# Mutating an antibody Fv against an Hpt domain-containing protein from Caproicibacterium

Target sequence: MSKLTDLLNVYGADTIPTMERFLQDEEMYLDCLLSFSKDEGFQKLEAALQEKNFSAAFDDAHMLKGVAANLGLTPLYKTICVLVEALRTHDYANCDQQLHDIKIEKVRMEKIILQ

Starting Fv, with each chain numbered sequentially: VH: EVQLVQSGPELKKPGASVKVSCKASGYTFTSAIINWVRQAPGQGLEWMGWINSYTGRPTYADDFKGRFVFSLDTSVSTAYLQISSLKAEDTAVYYCERFDRSFNWGQGTLVTVSS VL: DIQVTQSPSSLSASVGDRVTITCITSTDDFPLLNWYQQKPGKVPKLLISGSTYLEPGVPSRFSGSGSGTDFTLTISSLQPEDVATYYCLQLTSLPDTFGQGTKVEIK

In silico complex, binder last:
């Protein structure tokens, strides 16, 4: 079992289907993951929420959700889904908590997989 | 309930070694990162590094590369900090801390190094 | 390397005063910042996680704010039991970094 798949399993990623999607190309997966970890969309999402620009926040969160799904990052994906659905239904009461949960799972992913 | 229980206080002479234990319960030990934090008397908190509980791979802060060794025994859900060639400036409380959604801390272990 | 500058290093205030403590980080890459309270001889207690999330059981007079590089812990009305040293902790994929601490005392 490779080092990458071990780390994905520790994080709680959807490892088998994800690596099938990436044709077992671990270098390509890791390049995409590194690019995602530095994606400006995270900063843009935070800024949009601070400005109460919920339309922009939805677009940013929705894009991040898609990338997290493709990378099989299930714990992070679920936190983004909660925010996306809240924004879709115009329920803004818990955006601070929902952004907090996204931050936690992003940092956890980075520490487990990328360190 | 998540708990981190550390070994008791240690009194050592300069040049000796010490091994602090941190026994985890209430979660799957291999699913998280264990941080180590130092606090010398009257001083602030210092992050020493972490260990990946699944792989056993440590990461050390720059000031702690050398005499400080993190290790695991996954069969008893325990993380260890070993300090060799003890110096008087190693006198401190040493904490373990689980990085996950709840940020659980051990109670601390006082290590005193005195002639 | 990430650096965290916490200020002030100490403060003295009256019961009922509004108290603010600041941490400035060296990076603005979507950081996760926690605030801890430590009373003498005790383990640090998490008050605020992720810059704004008030932990369960923490009194509502505590709040956190900020983003990017500038972060603030606020005690809206200082109480005698709030005498402690407060630390921020930046948690990123880089080395975690504590602020230097702020000792809070009652006049």
């Amino acid at each position: 079992m490779s080092k990458l798949t071990d780390l994905l399993n520790v994080y709680g990623a959807d490892t088998i289907p994800t690596m099938e999607r990436f044709l077992q190309d671990e270098e390509m997966y890791l390049d995409c993951l590194l690019s995602f970890s530095k994606d400006e969309g995270f900063q843009k999402l935070e800024a949009a929420l601070q400005e109460k620009n919920f339309s922009a926040a939805f677009d940013d969160a929705h894009m991040l959700k898609g990338v997290a799904a493709n990378l099989g990052l299930t714990p992070l994906y679920k936190t983004i889904c909660v925010l996306v659905e809240a924004l879709r239904t115009h329920d803004y009461a818990n955006c601070d908590q929902q952004l907090h949960d996204i931050k936690i799972e992003k940092v956890r992913m980075e520490k487990i997989i990328l360190q | 309930e998540v708990q981190l229980v550390q070994s008791g206080p240690e009194l050592k002479k300069p040049g000796a070694s010490v091994k602090v234990s941190c026994k985890a319960s209430g979660y799957t030990f291999t699913s998280a990162i264990i941080n180590w934090v130092r606090q010398a008397p009257g001083q602030g908190l210092e992050w020493m590094g972490w260990i990946n509980s699944y792989t056993g791979r440590p990461t050390y802060a720059d000031d702690f590369k050398g005499r400080f060794v993190f290790s695991l025994d996954t069969s008893v859900s325990t993380a260890y900090l070993q300090i060799s060639s003890l110096k008087a400036e190693d006198t401190a409380v040493y904490y373990c801390e689980r990085f996950d959604r709840s940020f659980n801390w051990g109670q601390g272990t006082l290590v005193t190094v005195s002639s | 390397d990430i650096q965290v500058t916490q200020s002030p290093s100490s403060l003295s205030a009256s019961v009922g005063d509004r108290v603010t403590i600041t941490c400035i980080t060296s990076t603005d890459d979507f950081p996760l910042l926690n605030w801890y309270q430590q009373k003498p001889g005790k383990v640090p207690k998490l008050l605020i996680s992720g810059s704004t999330y008030l932990e369960p059981g923490v009194p509502s007079r505590f709040s956190g704010s900020g983003s990017g590089t500038d972060f603030t812990l606020t005690i809206s009305s200082l109480q005698p039991e709030d005498v402690a040293t407060y630390y921020c902790l930046q948690l990123t994929s880089l080395p975690d970094t504590f602020g230097q601490g702020t000792k809070v005392e009652i006049k």

The structures and effects described here come from a structural model, so they are plausible predictions that no experiment has checked.

## 1. Light-chain G50Q

Light-chain G50Q is predicted to be very harmful, so the starting design remains the running best. G50, in CDR-L2, only grazes the target's H100, and with glutamine there the model cannot place the antibody reliably. Glycine has no side chain and allows a very close approach, so the likely problem is a lack of room.

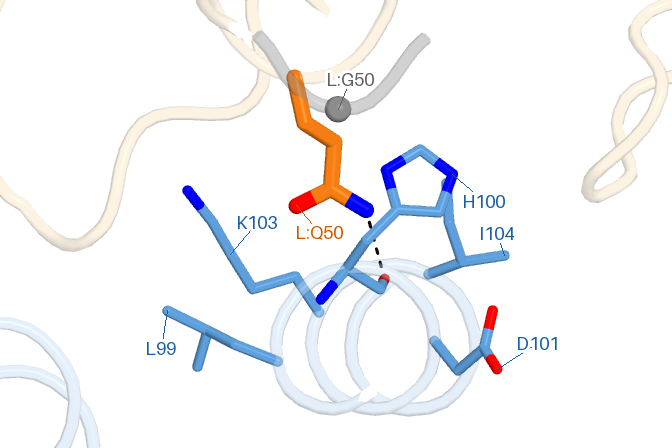
Light-chain G50Q near target H100, K103 and I104, with the old side chain in gray, the new one in orange and target residues in blue. Only one of the repeated predictions is pictured each time, with dashes for its possible hydrogen bonds; the text goes by what most predictions agree on, which may be fewer bonds.

## 2. Heavy-chain Y54K and light-chain L32S

With heavy-chain Y54K and light-chain L32S together, predicted binding is reduced, and neither is kept. Y54 in CDR-H2 rests against target D6 and V10, while L32 in CDR-L1 covers target I104 and V107. The variant has no dependable bound structure. Both mutations replace a good packing group with a more polar one, so either could be responsible.

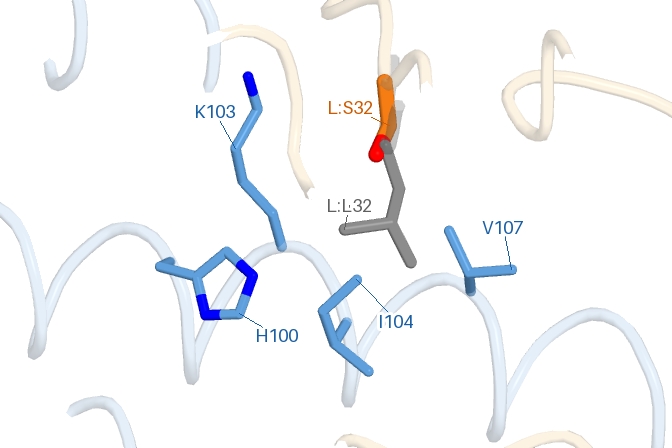
Light-chain L32S beside target K103, I104 and V107.

## 3. Light-chain L32I

Light-chain L32I is predicted to be harmless but no improvement, and leucine stays. Isoleucine keeps the contacts with target I104 and V107 and adds K103, while light-chain S67 picks up target Q50. This greasy patch seems to accept either side chain, and the extra contacts bring no evident benefit.

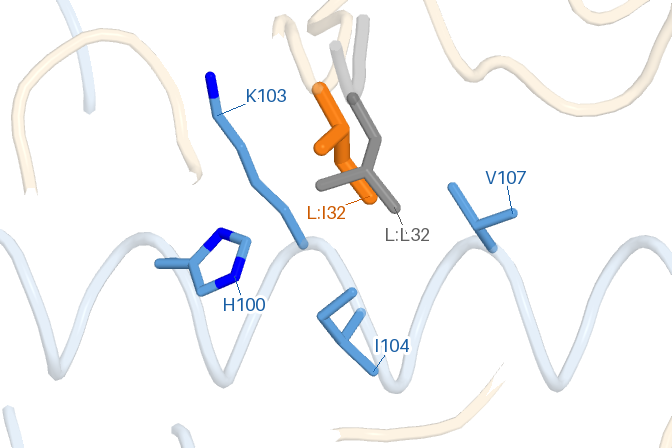
Light-chain L32I next to target K103, I104 and V107.

## 4. Heavy-chain T55W and light-chain D96Y

The variant carrying heavy-chain T55W and light-chain D96Y is predicted to bind much more weakly and is dropped. T55 in CDR-H2 only brushes target L7, whereas D96 in CDR-L3 forms a salt bridge with target K111. After the mutations, no convincing complex emerges. Tyrosine cannot supply the negative charge, and tryptophan may crowd the edge of the interface, but this pair does not separate those effects.

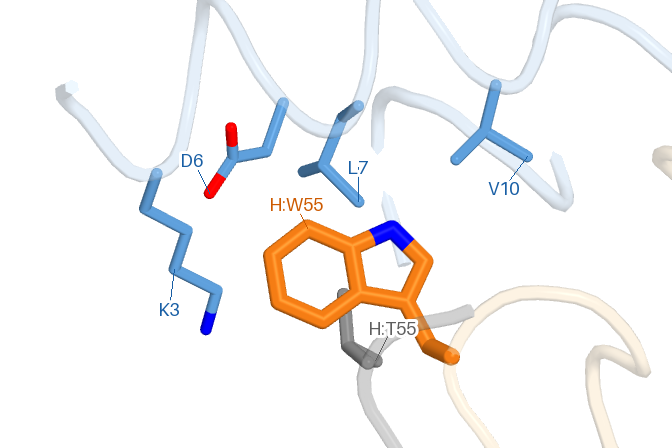
Heavy-chain T55W near target D6, L7 and V10.

## 5. Heavy-chain S31M

Heavy-chain S31M leaves predicted binding essentially unchanged and is not adopted. The CDR-H1 serine makes slight contact with target R108, and methionine touches R108 and V10 just as lightly. The longer hydrophobic side chain apparently finds nowhere to bury itself.

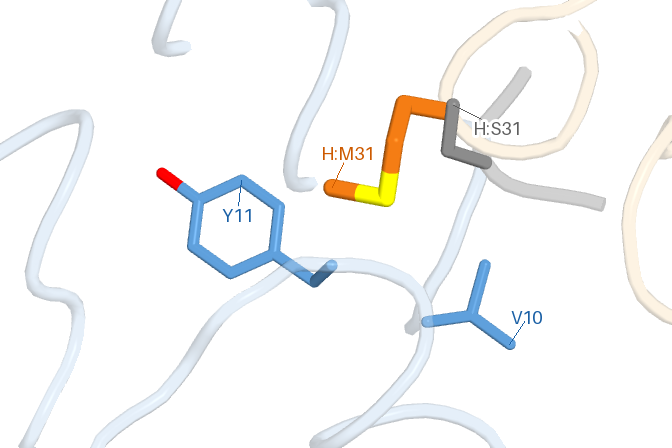
Heavy-chain S31M with target V10 and Y11.

## 6. Light-chain S93A and L94F

Predicted binding is improved by light-chain S93A and L94F, and this variant becomes the running best. In CDR-L3, S93 lies against target E110, but alanine has no consistent partner. L94 skims target K111 and Q115, and phenylalanine skims only Q115. These contacts do not explain the gain, and neither mutation can be credited alone.

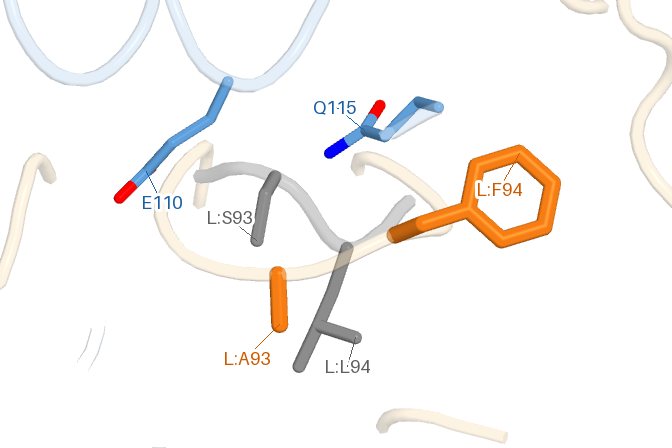
Light-chain S93A and L94F near target E110 and Q115.

## 7. Heavy-chain F103Y

Heavy-chain F103Y is predicted to be neutral, so phenylalanine stays. Either ring at this CDR-H3 position sits against target I104, and tyrosine also reaches H100.

Elsewhere, heavy-chain R57 gains a hydrogen bond to the backbone of target Q115, heavy-chain F99 meets I104 and light-chain L32 meets K103, while light-chain Y53 loses H100. The added hydroxyl seems to be tolerated, with contacts reshuffled for no net gain.

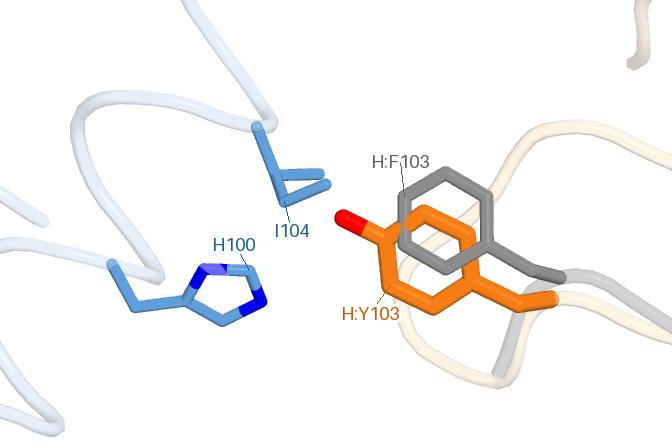
Heavy-chain F103Y beside target H100 and I104.

## 8. Light-chain F30M

A large drop in predicted binding follows light-chain F30M, which is discarded. At this stage F30 in CDR-L1 nestles among target F42, E46, L99, I102, K103 and K106. With methionine, the binding mode becomes uncertain. A flexible chain probably cannot fill this site the way a flat, rigid ring does, even though both are hydrophobic.

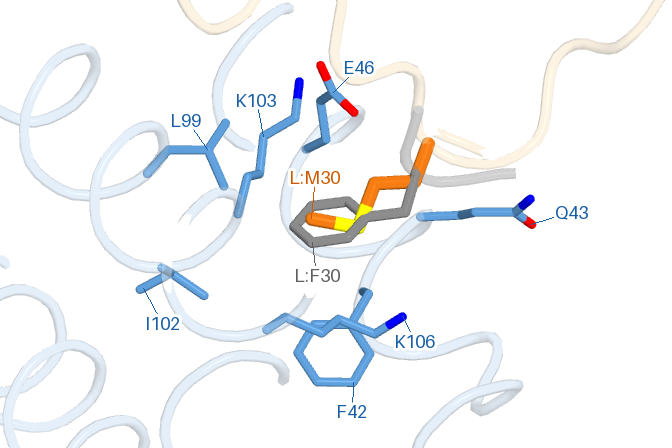
Light-chain F30M among target F42, E46, L99, I102, K103 and K106.

## 9. Light-chain L91I

The light-chain L91I variant is predicted to bind more tightly and takes over as the running best. L91 in CDR-L3 has only glancing contact with target V107 and K111, whereas I91 hydrogen-bonds to K111 through its backbone.

The antibody also shifts on the target. Light-chain F94 now lies against K111, light-chain L32 against K103, and light-chain F30 trades F42 and E46 for Q43. Heavy-chain R57 is no longer close to the similarly charged target K3. Since the new hydrogen bond uses the backbone, isoleucine probably acts indirectly, with its branch near the main chain favoring a better-fitting loop shape.

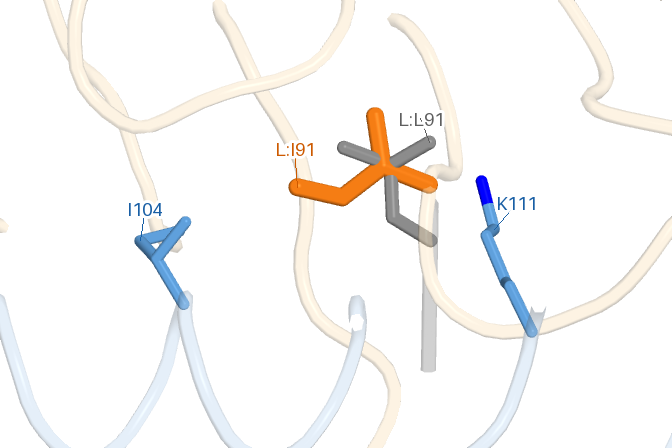
Light-chain L91I with target I104 and K111.

## 10. Light-chain D96S

Light-chain D96S is predicted to be strongly harmful and is not carried forward. Aspartate makes the salt bridge to target K111, and with serine the model finds no trustworthy arrangement of the complex. This time the position changes alone, and the replacement is small, so the lost charge pair is a likelier cause than crowding.

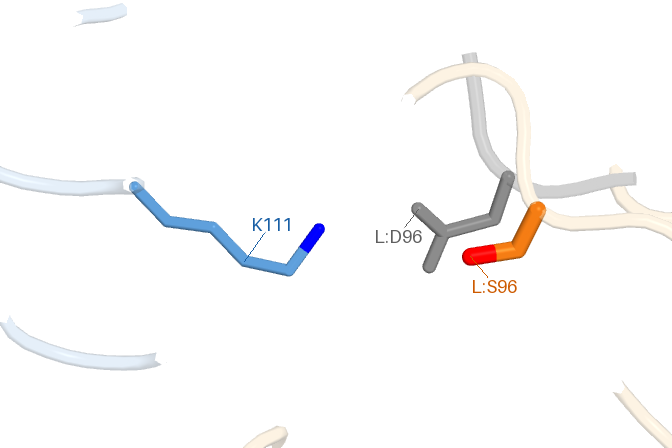
Light-chain D96S facing target K111.

## 11. Light-chain F30Y and S49T

Combining light-chain F30Y and S49T greatly reduces predicted binding, so the running best stands. Y30 keeps phenylalanine's packing against target Q43 and adds a hydrogen bond to it. At framework position 49, threonine preserves serine's hydrogen bond to target H100.

The visible drawback is that heavy-chain R57 returns to the vicinity of target K3, pairing like charges. The contacts otherwise give little reason for so large a loss, and it cannot be pinned on either mutation.

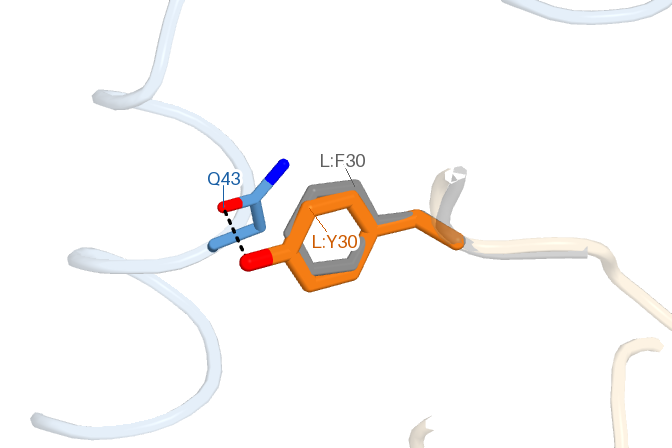
Light-chain F30Y next to target Q43.

## 12. Light-chain E55H

Light-chain E55H is predicted to be helpful and joins the running best. Glutamate and histidine at this CDR-L2 position both make only marginal contact with target H100, so direct contacts do not account for it. One possibility is that removing a negative charge suits a stretch of target helix that carries D96 and D101.

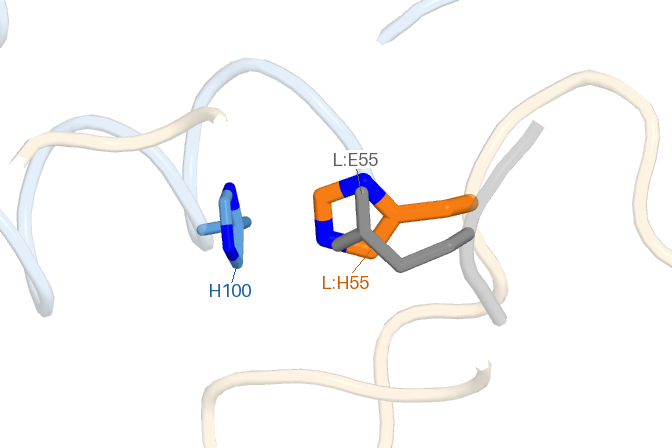
Light-chain E55H near target H100.

## 13. Light-chain Y53R

With light-chain Y53R, the antibody is predicted to bind far more weakly, and tyrosine is retained. Y53 in CDR-L2 lies across target D96, Q97 and H100. Arginine gives this up for a salt bridge with target D101, and the antibody repositions.

On the heavy chain, W50 gains target Q115, Y54 gains D6, and D100 forms a salt bridge with R108. However, T30 loses its backbone hydrogen bond to R108, A32 leaves I112, and R101 loses its packing against D101. The new charge pairs appear to be poor compensation for the ring's broad contact and the earlier fit.

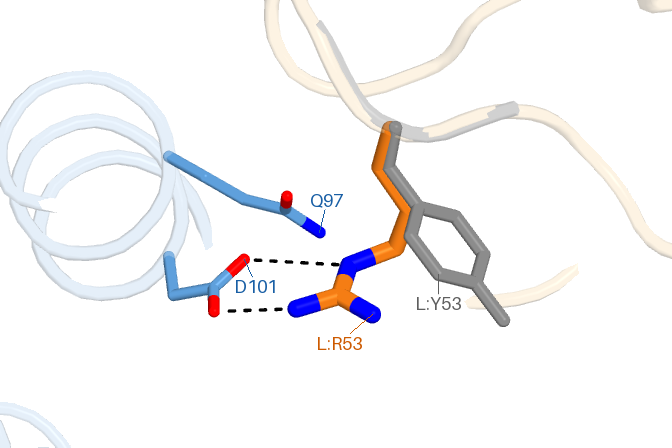
Light-chain Y53R with target Q97 and D101, with the old binder laid onto the new pose.

## 14. Light-chain D96S

Light-chain D96S, now made in the running best that includes E55H, again sharply reduces predicted binding and is rejected. The salt bridge to target K111 disappears, serine finds no lasting contact, and heavy-chain F99 loses target R108. Seeing the loss in both backgrounds supports the idea that K111 needs an acidic partner here.

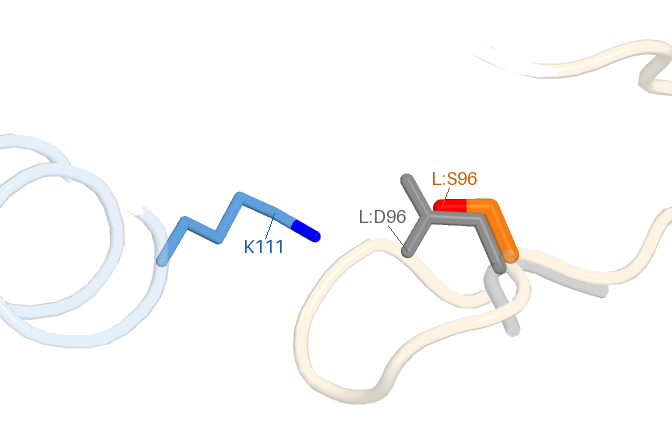
Light-chain D96S opposite target K111.

## 15. Heavy-chain F99I

Heavy-chain F99I is predicted to do substantial harm and is set aside. F99 in CDR-H3 spans target V107, R108 and K111, but isoleucine reaches only K111. Heavy-chain T30 also loses its backbone hydrogen bond to R108, and heavy-chain A32 comes off I112. Arginine and lysine have long hydrocarbon stems that a ring can lie against, and isoleucine is probably too small to cover them.

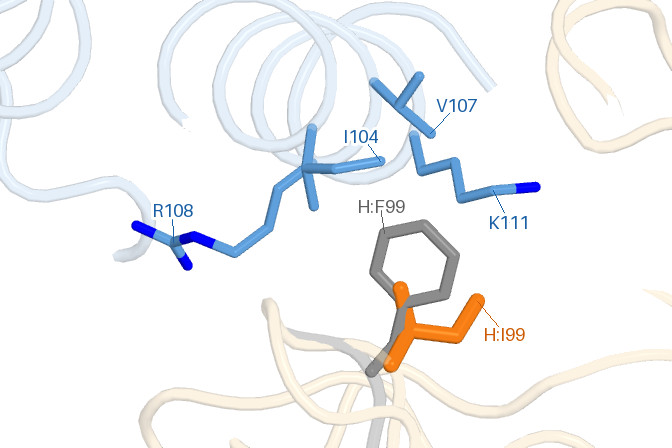
Heavy-chain F99I by target V107, R108 and K111.

## 16. Heavy-chain R101S

Predicted binding improves with heavy-chain R101S, making this the new running best. R101 in CDR-H3 presses against target D101 and I104 and forms a salt bridge with D101. Serine only lightly touches H100, D101 and I104, and the backbone hydrogen bond from heavy-chain T30 to target R108 is lost as well.

The contacts alone would suggest the opposite result. Perhaps fixing a long, charged side chain in place and stripping away its water costs more than this salt bridge repays.

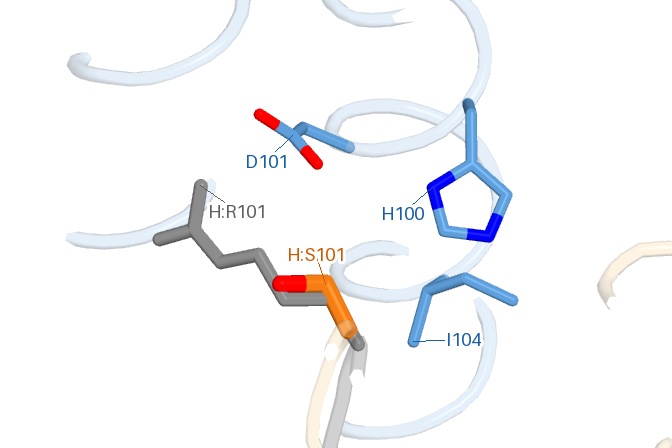
Heavy-chain R101S near target H100, D101 and I104.

## 17. Heavy-chain F99W

The heavy-chain F99W variant is predicted to bind more weakly, and phenylalanine is kept. Tryptophan maintains the contacts with target V107, R108 and K111 and adds I104, but heavy-chain S31 loses its backbone hydrogen bond to R108. The larger ring may nudge CDR-H1 out of place. Taken with F99I, this suggests a site sized for phenylalanine.

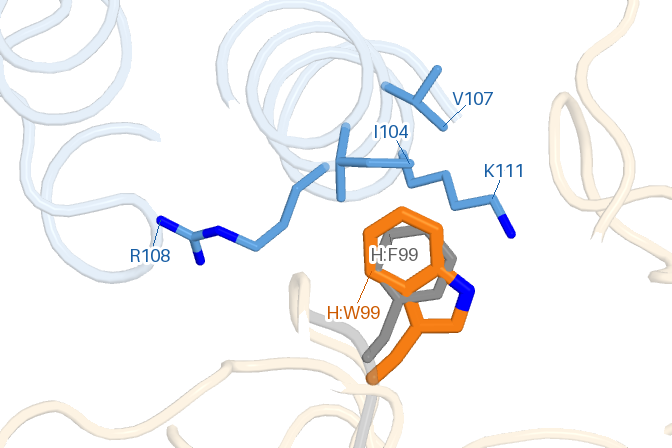
Heavy-chain F99W among target I104, V107, R108 and K111.

## The final design and what the target wants

The overall best is variant 16, which carries light-chain L91I, S93A, L94F and E55H plus heavy-chain R101S. It is predicted to bind much more tightly than the starting design, with a confidently modelled interface.

Final sequence: VH: EVQLVQSGPELKKPGASVKVSCKASGYTFTSAIINWVRQAPGQGLEWMGWINSYTGRPTYADDFKGRFVFSLDTSVSTAYLQISSLKAEDTAVYYCERFDSSFNWGQGTLVTVSS VL: DIQVTQSPSSLSASVGDRVTITCITSTDDFPLLNWYQQKPGKVPKLLISGSTYLHPGVPSRFSGSGSGTDFTLTISSLQPEDVATYYCLQITAFPDTFGQGTKVEIK

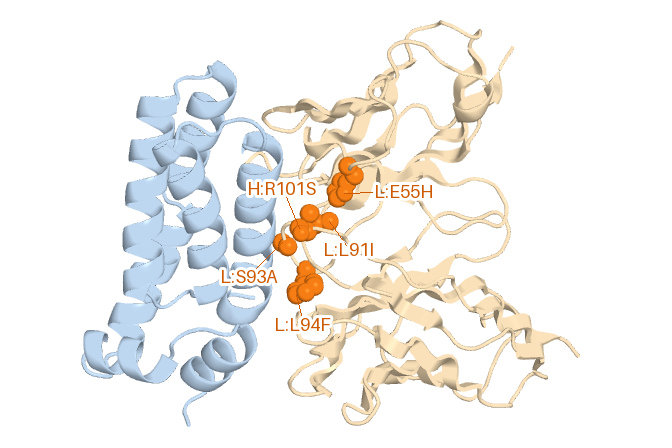
The final complex, with the target in pale blue, the binder in pale orange and side chains that differ from the start as orange spheres.

The predictions favor an interface built along the target helix from D96 to I112, with K111 as a focal point. That lysine takes a salt bridge from light-chain D96, a backbone hydrogen bond from light-chain I91, and packing from light-chain F94 and heavy-chain I33 and F99. Keep the acid at light-chain 96 and a phenylalanine-sized ring at heavy-chain 99, which also covers target V107 and R108. Just beyond, heavy-chain A32 and I33 cover target I112, and light-chain T92 and F94 make backbone hydrogen bonds with Q115.

Around target H100, the model prefers tyrosine at light-chain 53 and glycine at light-chain 50, with light-chain S49 supplying a hydrogen bond. It also favors histidine over glutamate at light-chain 55 and serine over arginine at heavy-chain 101. Phenylalanine remains the best-supported choice at light-chain 30, by target Q43. There is more freedom near target K103 and I104, where leucine or isoleucine suits light-chain 32 and phenylalanine or tyrosine suits heavy-chain 103.

The predictions argue against adding bulk at light-chain 50, removing the charge at light-chain 96, shrinking or enlarging heavy-chain F99, and trading the light-chain Y53 ring for a salt bridge to target D101. Extra contacts alone are a poor guide here, since several variants gain them with no improvement in predicted binding.